# Shaping a nanobody against the RQC P-site tRNA stabilizing factor

The target is the bacterial RQC P-site tRNA stabilizing factor: MAKGNSRGEDVRLDKFLQLSRLVKRRVSAREACRGGRVQVNGRIARPGREVKVGDEITLIWGRKALTVKVLALPERSIPASQAKTLYSIIGEESIPSPEYQDFS

The starting nanobody, numbered sequentially rather than by an antibody scheme, is: QVQLQESGGGLVQAGGSLRLSCAASGSTISRKLNGWYRQAPGKQRELVAVIVFSLTEYADSVKGRFTISRDNAKNTVYLQMDSLRPEDTAVYYCNAKELRPGGQEYWGQGTQVTVSS

Co-folded model of the target and the binder:
């Protein structure tokens, strides 16, 4: 289905991350994608990846991996109080650090 | 059921190299956090290398000498160990952790690495 997502205004991954407030600034979202910290449906994703409803996005930020399911794609910015309606949280896991192996 | 099988351990002289392999079955490793841990006699198990997506991190004691990698097509995680020292002597364990709710953590049975001076 090569053109199934070509509504002409499909949301880029970096834009979605910013609009959903999962990442505060779009530049930071772009850098997270380029740094290999974002997967879509189990594959490392570039900032320009088109996002679809139903996609599962895993974002590594700090020492955590957060996985969300995309519920909606806005065409324009929405208030921060409504940003969480764009996704549901599937899971959150801590990433162990070899440099800081705290057993407390 | 995910299973992890380590191989590649053995006896090596200081300064030498070994490559550990961890073959996974029952699930793909591309969606998991993978790690190599080691435990020397009388010591706590320590994380020496971790790979998640394309990101890698290393313990200071092995940085620059050890390299974690994985080959998703072969469903295998590797630990290349160069410039080995006697203090690297330990049982090395492969680890995989699912990055989702209710996800499991899996361990191999370990492979012995002995570095003689």
């Amino acid at each position: 289905m090569a053109k199934g997502n070509s509504r002409g205004e499909d949301v880029r991954l970096d834009k979605f991350l910013q609009l959903s407030r999962l990442v505060k600034r779009r530049v930071s979202a772009r850098e997270a994608c380029r740094g290999g910290r974002v997967q879509v449906n189990g594959r490392i994703a570039r900032p320009g990846r088109e996002v679809k409803v139903g996609d599962e996005i895993t974002l590594i930020w700090g020492r955590k991996a957060l996985t969300v399911k995309v519920l909606a794609l806005p065409e324009r910015s929405i208030p921060a109080s409504q940003a969480k309606t764009l996704y549901s949280i599937i899971g959150e896991e801590s990433i162990p650090s070899p440099e800081y192996q705290d057993f407390s | 059921q995910v299973q992890l099988q380590e191989s590649g351990g053995g006896l090596v002289q200081a300064g030498g190299s070994l490559r550990l392999s961890c073959a996974a079955s029952g699930s793909t490793i591309s969606r998991k956090l993978n790690g190599w841990y080691r435990q020397a006699p009388g010591k706590q198990r320590e994380l020496v290398a971790v790979i998640v997506f394309s990101l890698t991190e290393y313990a200071d004691s092995v940085k620059g000498r050890f390299t974690i990698s994985r080959d998703n097509a072969k469903n295998t995680v590797y630990l290349q160990m160069d410039s080995l020292r006697p203090e690297d002597t330990a049982v090395y364990y492969c680890n995989a952790k699912e990055l989702r709710p209710g996800g499991q953590e899996y361990w191999g049975q370990g492979t012995q690495v002995t570095v003689s001076s």

All structures and effects described here are model predictions, and none has been checked by experiment.

## CDR1 and CDR2 on the target's nonpolar surface

What happens when the binder takes L33G in CDR1 and Y58W in CDR2?

Result: Predicted affinity falls. In the parent, the best design so far, L33 rests on target I95 and P96, while Y58 only grazes target P98 and E99. Glycine removes a hydrophobic support, a plausible cause, but the model cannot place this mutant reliably and the tryptophan may also matter.

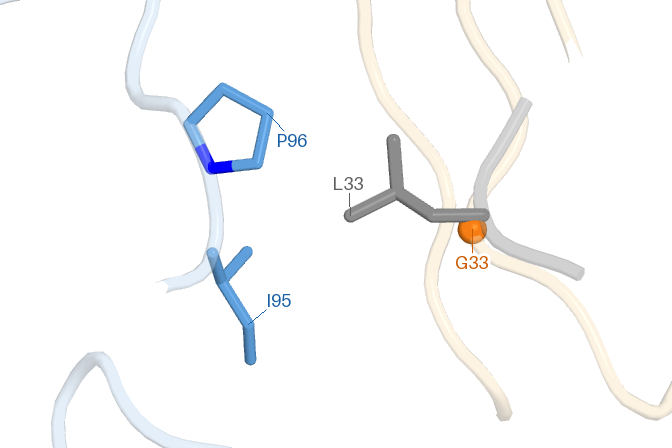
L33G beside target I95 and P96, with the old side chain gray, the new one orange and target residues blue. Here and below, any dashes link polar atoms that lie close in one sampled model; only those that persist from model to model count as bonds in the text.

How does CDR2 respond to V50S, F53L, S54T and L55F together?

Result: The calculation disfavors the mutant and finds no dependable pose. The parent's V50 lies on target P98, F53 covers a patch including target Q39, I44 and I60, and L55 meets target R37 and I60. S54 makes little contact. With so much reshaped at once, no single mutation can be blamed.

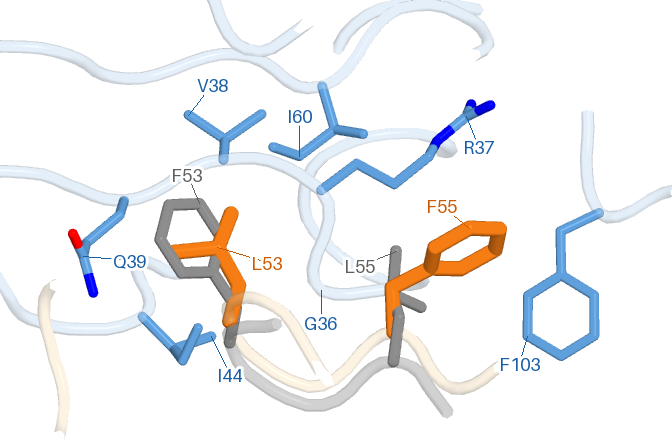
F53L and L55F near target R37, Q39, I44 and I60.

What about F53D with L55Y?

Result: This mutant is less likely to bind, by the model, and its placement is uncertain. Aspartate may be costly to bury beside target I44 and I60, and tyrosine may crowd the spot that L55 occupies.

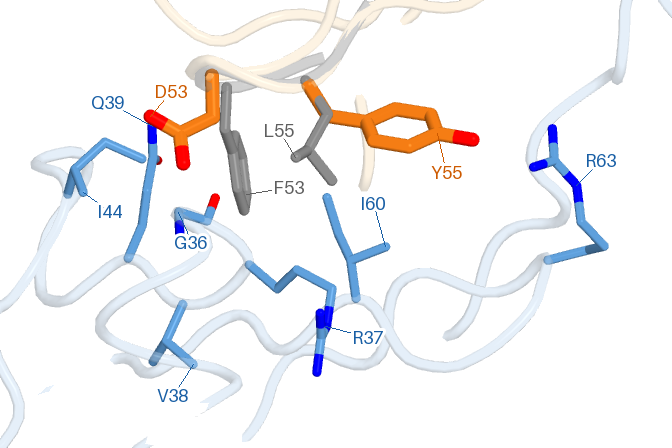
F53D and L55Y laid onto the parent's pose, near target R37, I44 and I60.

What if V52E accompanies F53G?

Result: Predicted affinity barely moves, and the parent stays. G53 gives up the ring's contacts, but the binder shifts: E52 retains the contact with target I60 and reaches I95, while binder R31 hydrogen-bonds to target G36 and Q39. The phenylalanine appears dispensable, at least when the pose can adjust.

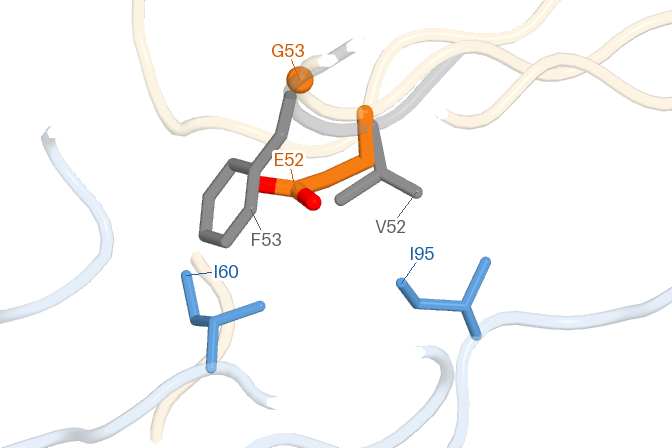
F53G and V52E near target I60 and I95, with the old binder laid onto the new pose.

How do F53E and L55T fare?

Result: The pair is expected to reduce affinity, and no clear pose emerges. An acid again replaces the ring, while the leucine against target R37 and I60 becomes smaller and more polar. Both could weaken hydrophobic packing, although every loss at position 53 so far has also involved position 55.

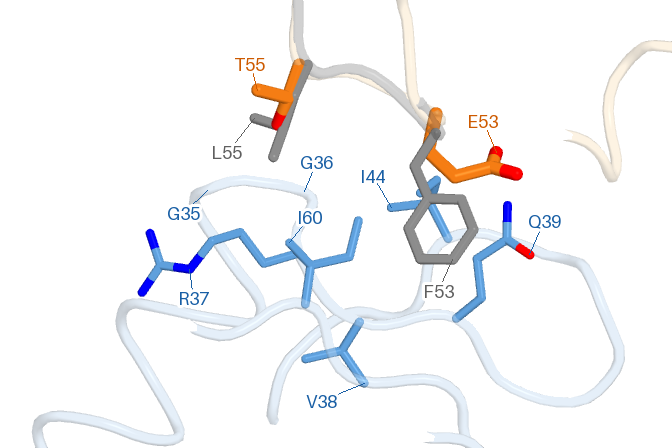
F53E and L55T laid onto the parent's pose, near target R37, Q39 and I60.

## CDR3 at the target strand, alongside CDR2

What follows from S30T in CDR1 and P101Y in CDR3?

Result: Predicted affinity rises sharply, and the mutant becomes the parent. Binder P101 touched target I90 and G91; Y101 lies along I89 through E92 and forms a backbone-to-backbone hydrogen bond with I90. Unlike proline, tyrosine has a backbone NH to offer a strand. Since T30 loses the backbone hydrogen bond to target Q39, Y101 is the likelier source of the gain.

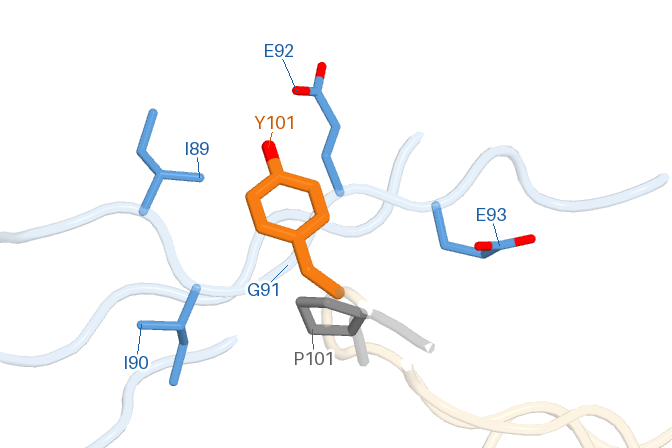
P101Y along target I89, I90, G91 and E92.

What do V50L, F53Y, A59R and Y101R do together?

Result: They are strongly disfavored by the calculation. R101 keeps the backbone bond to target I90 but loses the ring's packing on I89, G91 and E92. L50 still meets target P98, R59 bonds to that residue's backbone, and Y53 extends to target G36, while binder K63 loses its salt bridge to target E99. The new contacts evidently fail to compensate, perhaps chiefly for the missing Y101 ring.

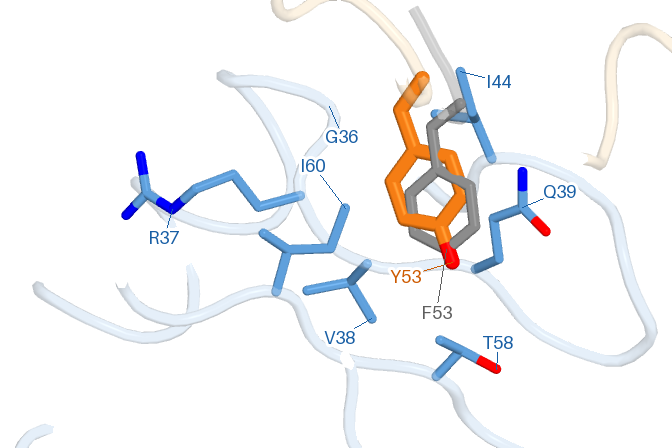
F53Y against target G36, R37, Q39, I44 and I60.

Where do L55E, E57P, Y58R and R100Q lead?

Result: A large drop in affinity is predicted. E55 abandons the packing on target I60 and hardly reaches R37. P57 loses both the salt bridge to target R63 and the contact with P98, and R58 adds little. Q100 reduces a salt bridge with target E56 to a hydrogen bond. The CDR2 losses look the most serious, though none is isolated.

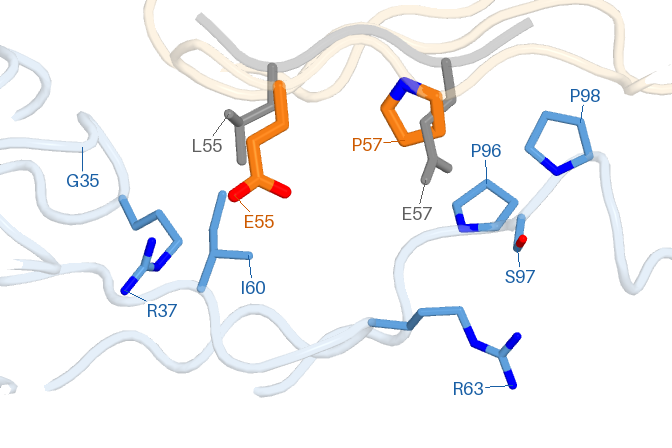
L55E and E57P near target R37, I60, R63 and P98.

How does the interface take Y58F with R100I?

Result: The model sees little difference, so neither is kept. Binder position 58 stays at the fringe, near target P98. I100 trades the salt bridge to target E56 for packing on I90, suggesting that this charge pair is replaceable.

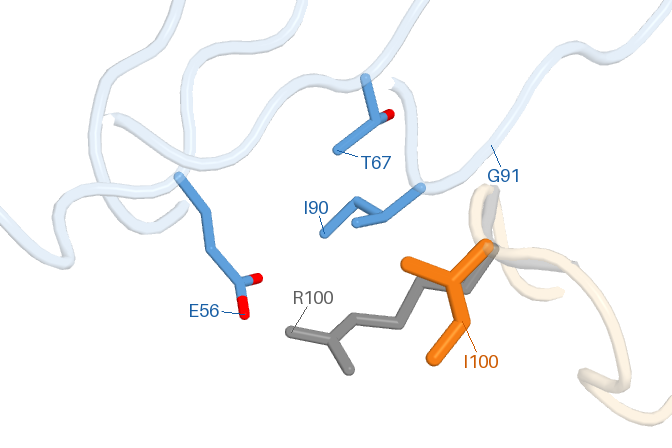
R100I near target E56 and I90.

## The CDR2 turn and its surroundings

What comes of F53A in CDR2 with E98D in CDR3?

Result: The mutant is expected to enhance affinity, and both mutations carry forward. A53 keeps only a small footprint, at target Q39, but neighboring S54 now hydrogen-bonds to the backbone of target G35 and G36. Removing the ring may let the turn settle closer. Binder residue 98 only brushes target E93 in either form, making it the less obvious contributor.

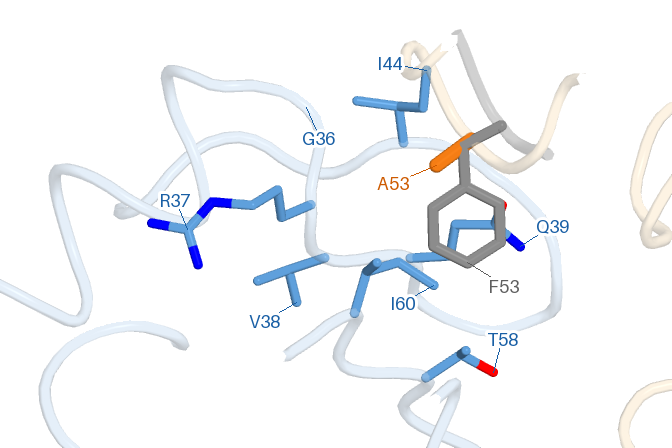
F53A near target G36, R37, Q39 and I60.

What is the effect of S54V and Y101K?

Result: They are expected to hurt binding. V54 touches target G36 and I44, but it has no hydroxyl, and the hydrogen bonds to G35 and G36 disappear. K101 loses the backbone bond to target I90 and nearly all the strand packing. Either loss could explain the decline.

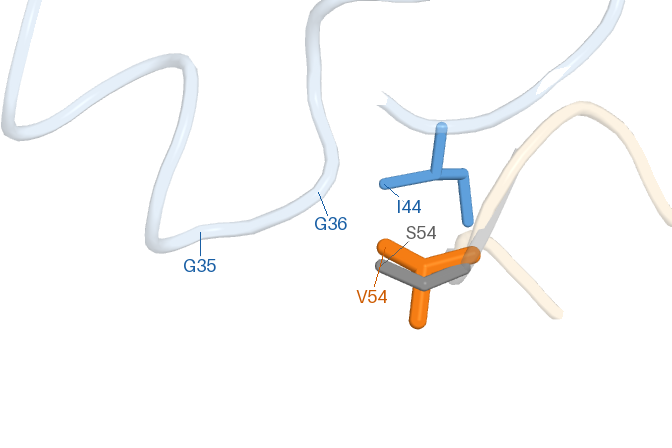
S54V beside target G35, G36 and I44.

Does anything change with L33M and D98E?

Result: Predicted affinity holds steady, and the parent is retained. M33 covers target I95 and P96 as leucine did, so another sizeable hydrophobic side chain seems acceptable here. E98 remains at the margin of target E93.

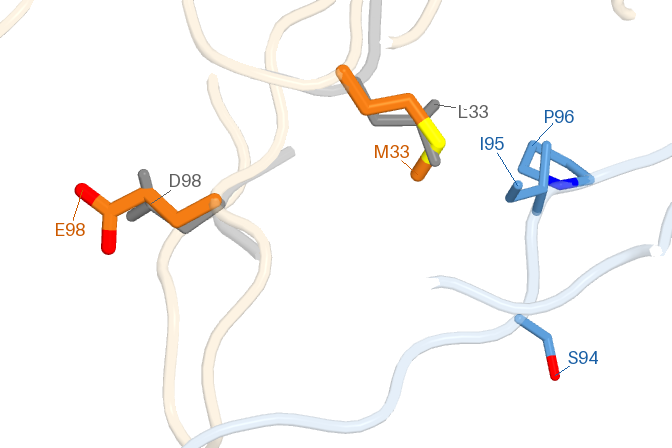
L33M and D98E, with target S94, I95 and P96.

And with V50T and R100V?

Result: The calculation rates mutant and parent about equally, so neither mutation is adopted. T50 loosens the contact with target P98, while V100 keeps the packing on target I90 without the salt bridge to E56. Once more, a nonpolar residue appears workable at binder position 100.

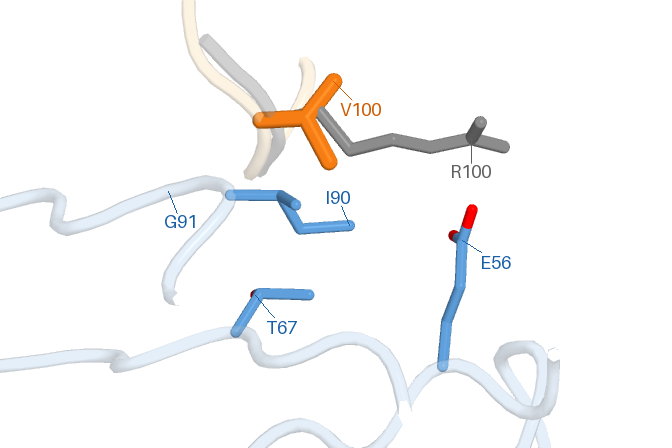
R100V near target E56 and I90.

What does S54G do alone?

Result: By the model, this mutant is more likely to bind, and it becomes the parent. G54 gives up serine's side-chain hydrogen bonds but keeps the backbone-to-backbone bond with target G36. Binder R31 gains a backbone bond to target Q39, and framework L47 reaches target S97. Glycine's small size and flexibility may suit this close approach better than a hydroxyl does.

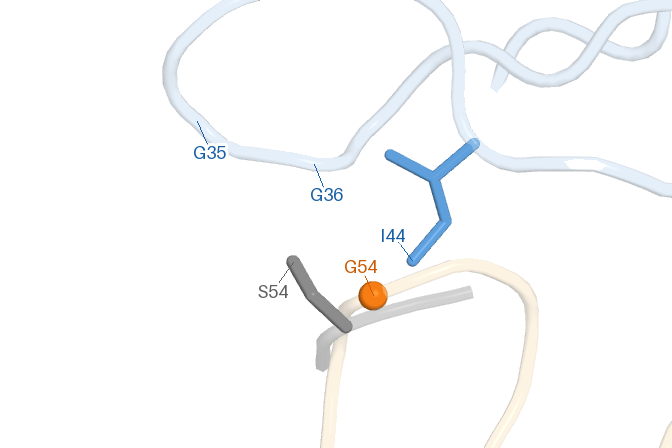
S54G beside target G35, G36 and I44.

How does G54R behave when paired with D98E?

Result: Affinity is predicted to decline. R54 bonds to the backbone of target R34 and leans on G36 and I44, yet the backbone pairing with G36 disappears, as does binder R31's bond to target Q39. D98E was tolerated earlier alongside L33M, which points to the bulky arginine.

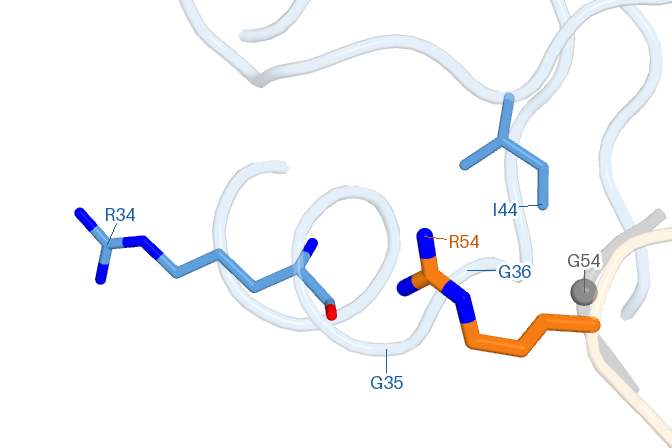
G54R near target R34, G36 and I44.

## CDR1 and CDR2 around target Q39

What happens with R31S and A53S?

Result: No real change in affinity is expected, and the parent stands. S31 preserves the backbone bond to target Q39 and the contact with G42, so arginine's length seems unnecessary for these. S53 stays on Q39 and bonds to the backbone of target G36, but no longer packs against I60.

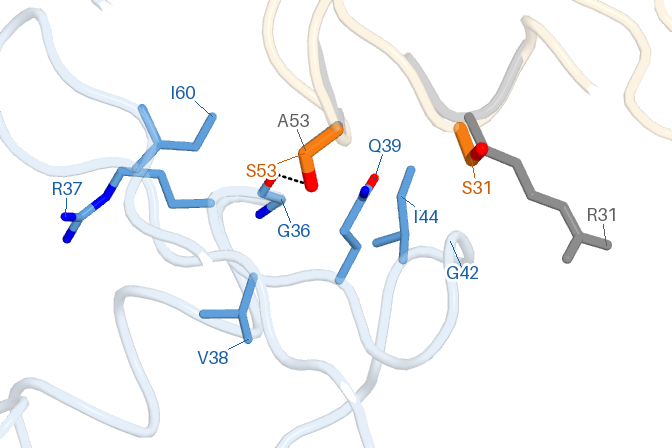
A53S and R31S near target G36, Q39, G42 and I60.

What about T30G, K32S, L55V and D98E together?

Result: The combination is favored by the calculation and carries forward. G30 takes over the backbone bond to target Q39 from binder R31, which moves from target G42 to N41 and forms a salt bridge with E56. V55 maintains the packing on target R37 and I60, while S32 and E98 contribute little direct contact. A rearranged CDR1 may explain the gain, but the credit belongs to the set.

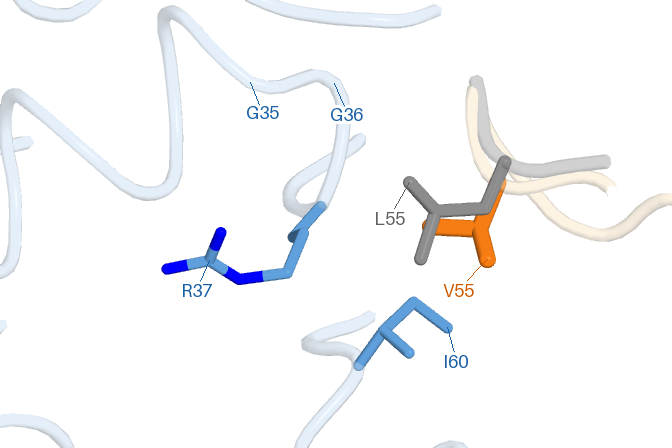
L55V against target R37 and I60.

How do G30N and Y58N compare with this parent?

Result: Predicted affinity is essentially unchanged, and neither is kept. N30 retains the backbone bond to target Q39 and adds packing and a hydrogen bond at G42. N58, like the tyrosine, scarcely meets target P98. The contacts do not explain why the additions bring no benefit.

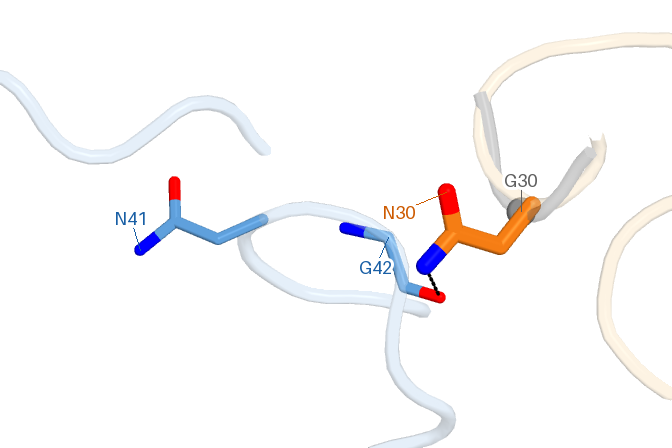
G30N near target N41 and G42.

## What the target favors

The best design overall differs from the start by S30G, K32S, F53A, S54G, L55V and P101Y. Its interface is confidently modelled, and its predicted affinity is much higher: QVQLQESGGGLVQAGGSLRLSCAASGSTIGRSLNGWYRQAPGKQRELVAVIVAGVTEYADSVKGRFTISRDNAKNTVYLQMDSLRPEDTAVYYCNAKELRYGGQEYWGQGTQVTVSS

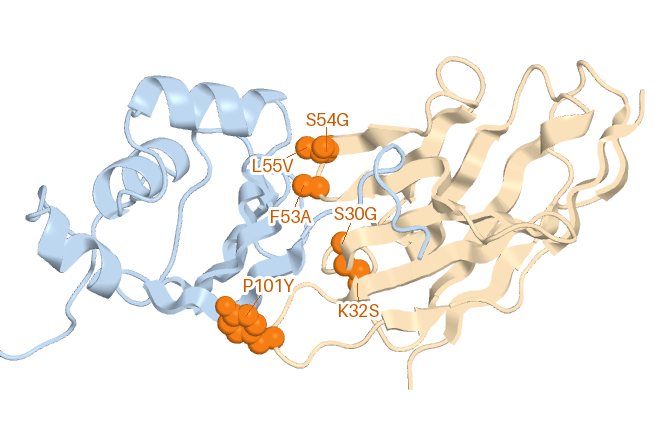
The final complex, with the target pale blue, the binder pale orange and side chains that differ from the start as orange spheres.

The predictions favor tyrosine at binder position 101, pairing its backbone with target I90 while its ring covers the strand. In CDR2 they favor a compact turn: alanine or serine at 53 against target Q39, and glycine at 54 bonded to target G36.

Hydrophobic support comes from leucine or methionine at binder position 33 and from binder L47, V50, V52 and V55, which together cover target I60, I95, P96 and P98. The preferred design also pairs binder E57 with target R63, K97 with target E93, and R31 and R100 with target E56, though position 100 tolerates nonpolar residues. Glycine or asparagine at 30 supplies a backbone bond to target Q39, and positions 58 and 98 appear peripheral.

The calculations argue against glycine at binder position 33, acids at 53, larger side chains at 54, aromatic or polar residues at 55, proline at 57, and basic residues at 101. These cautions come from combined mutations, so each is less certain than the isolated preference for glycine over serine at 54.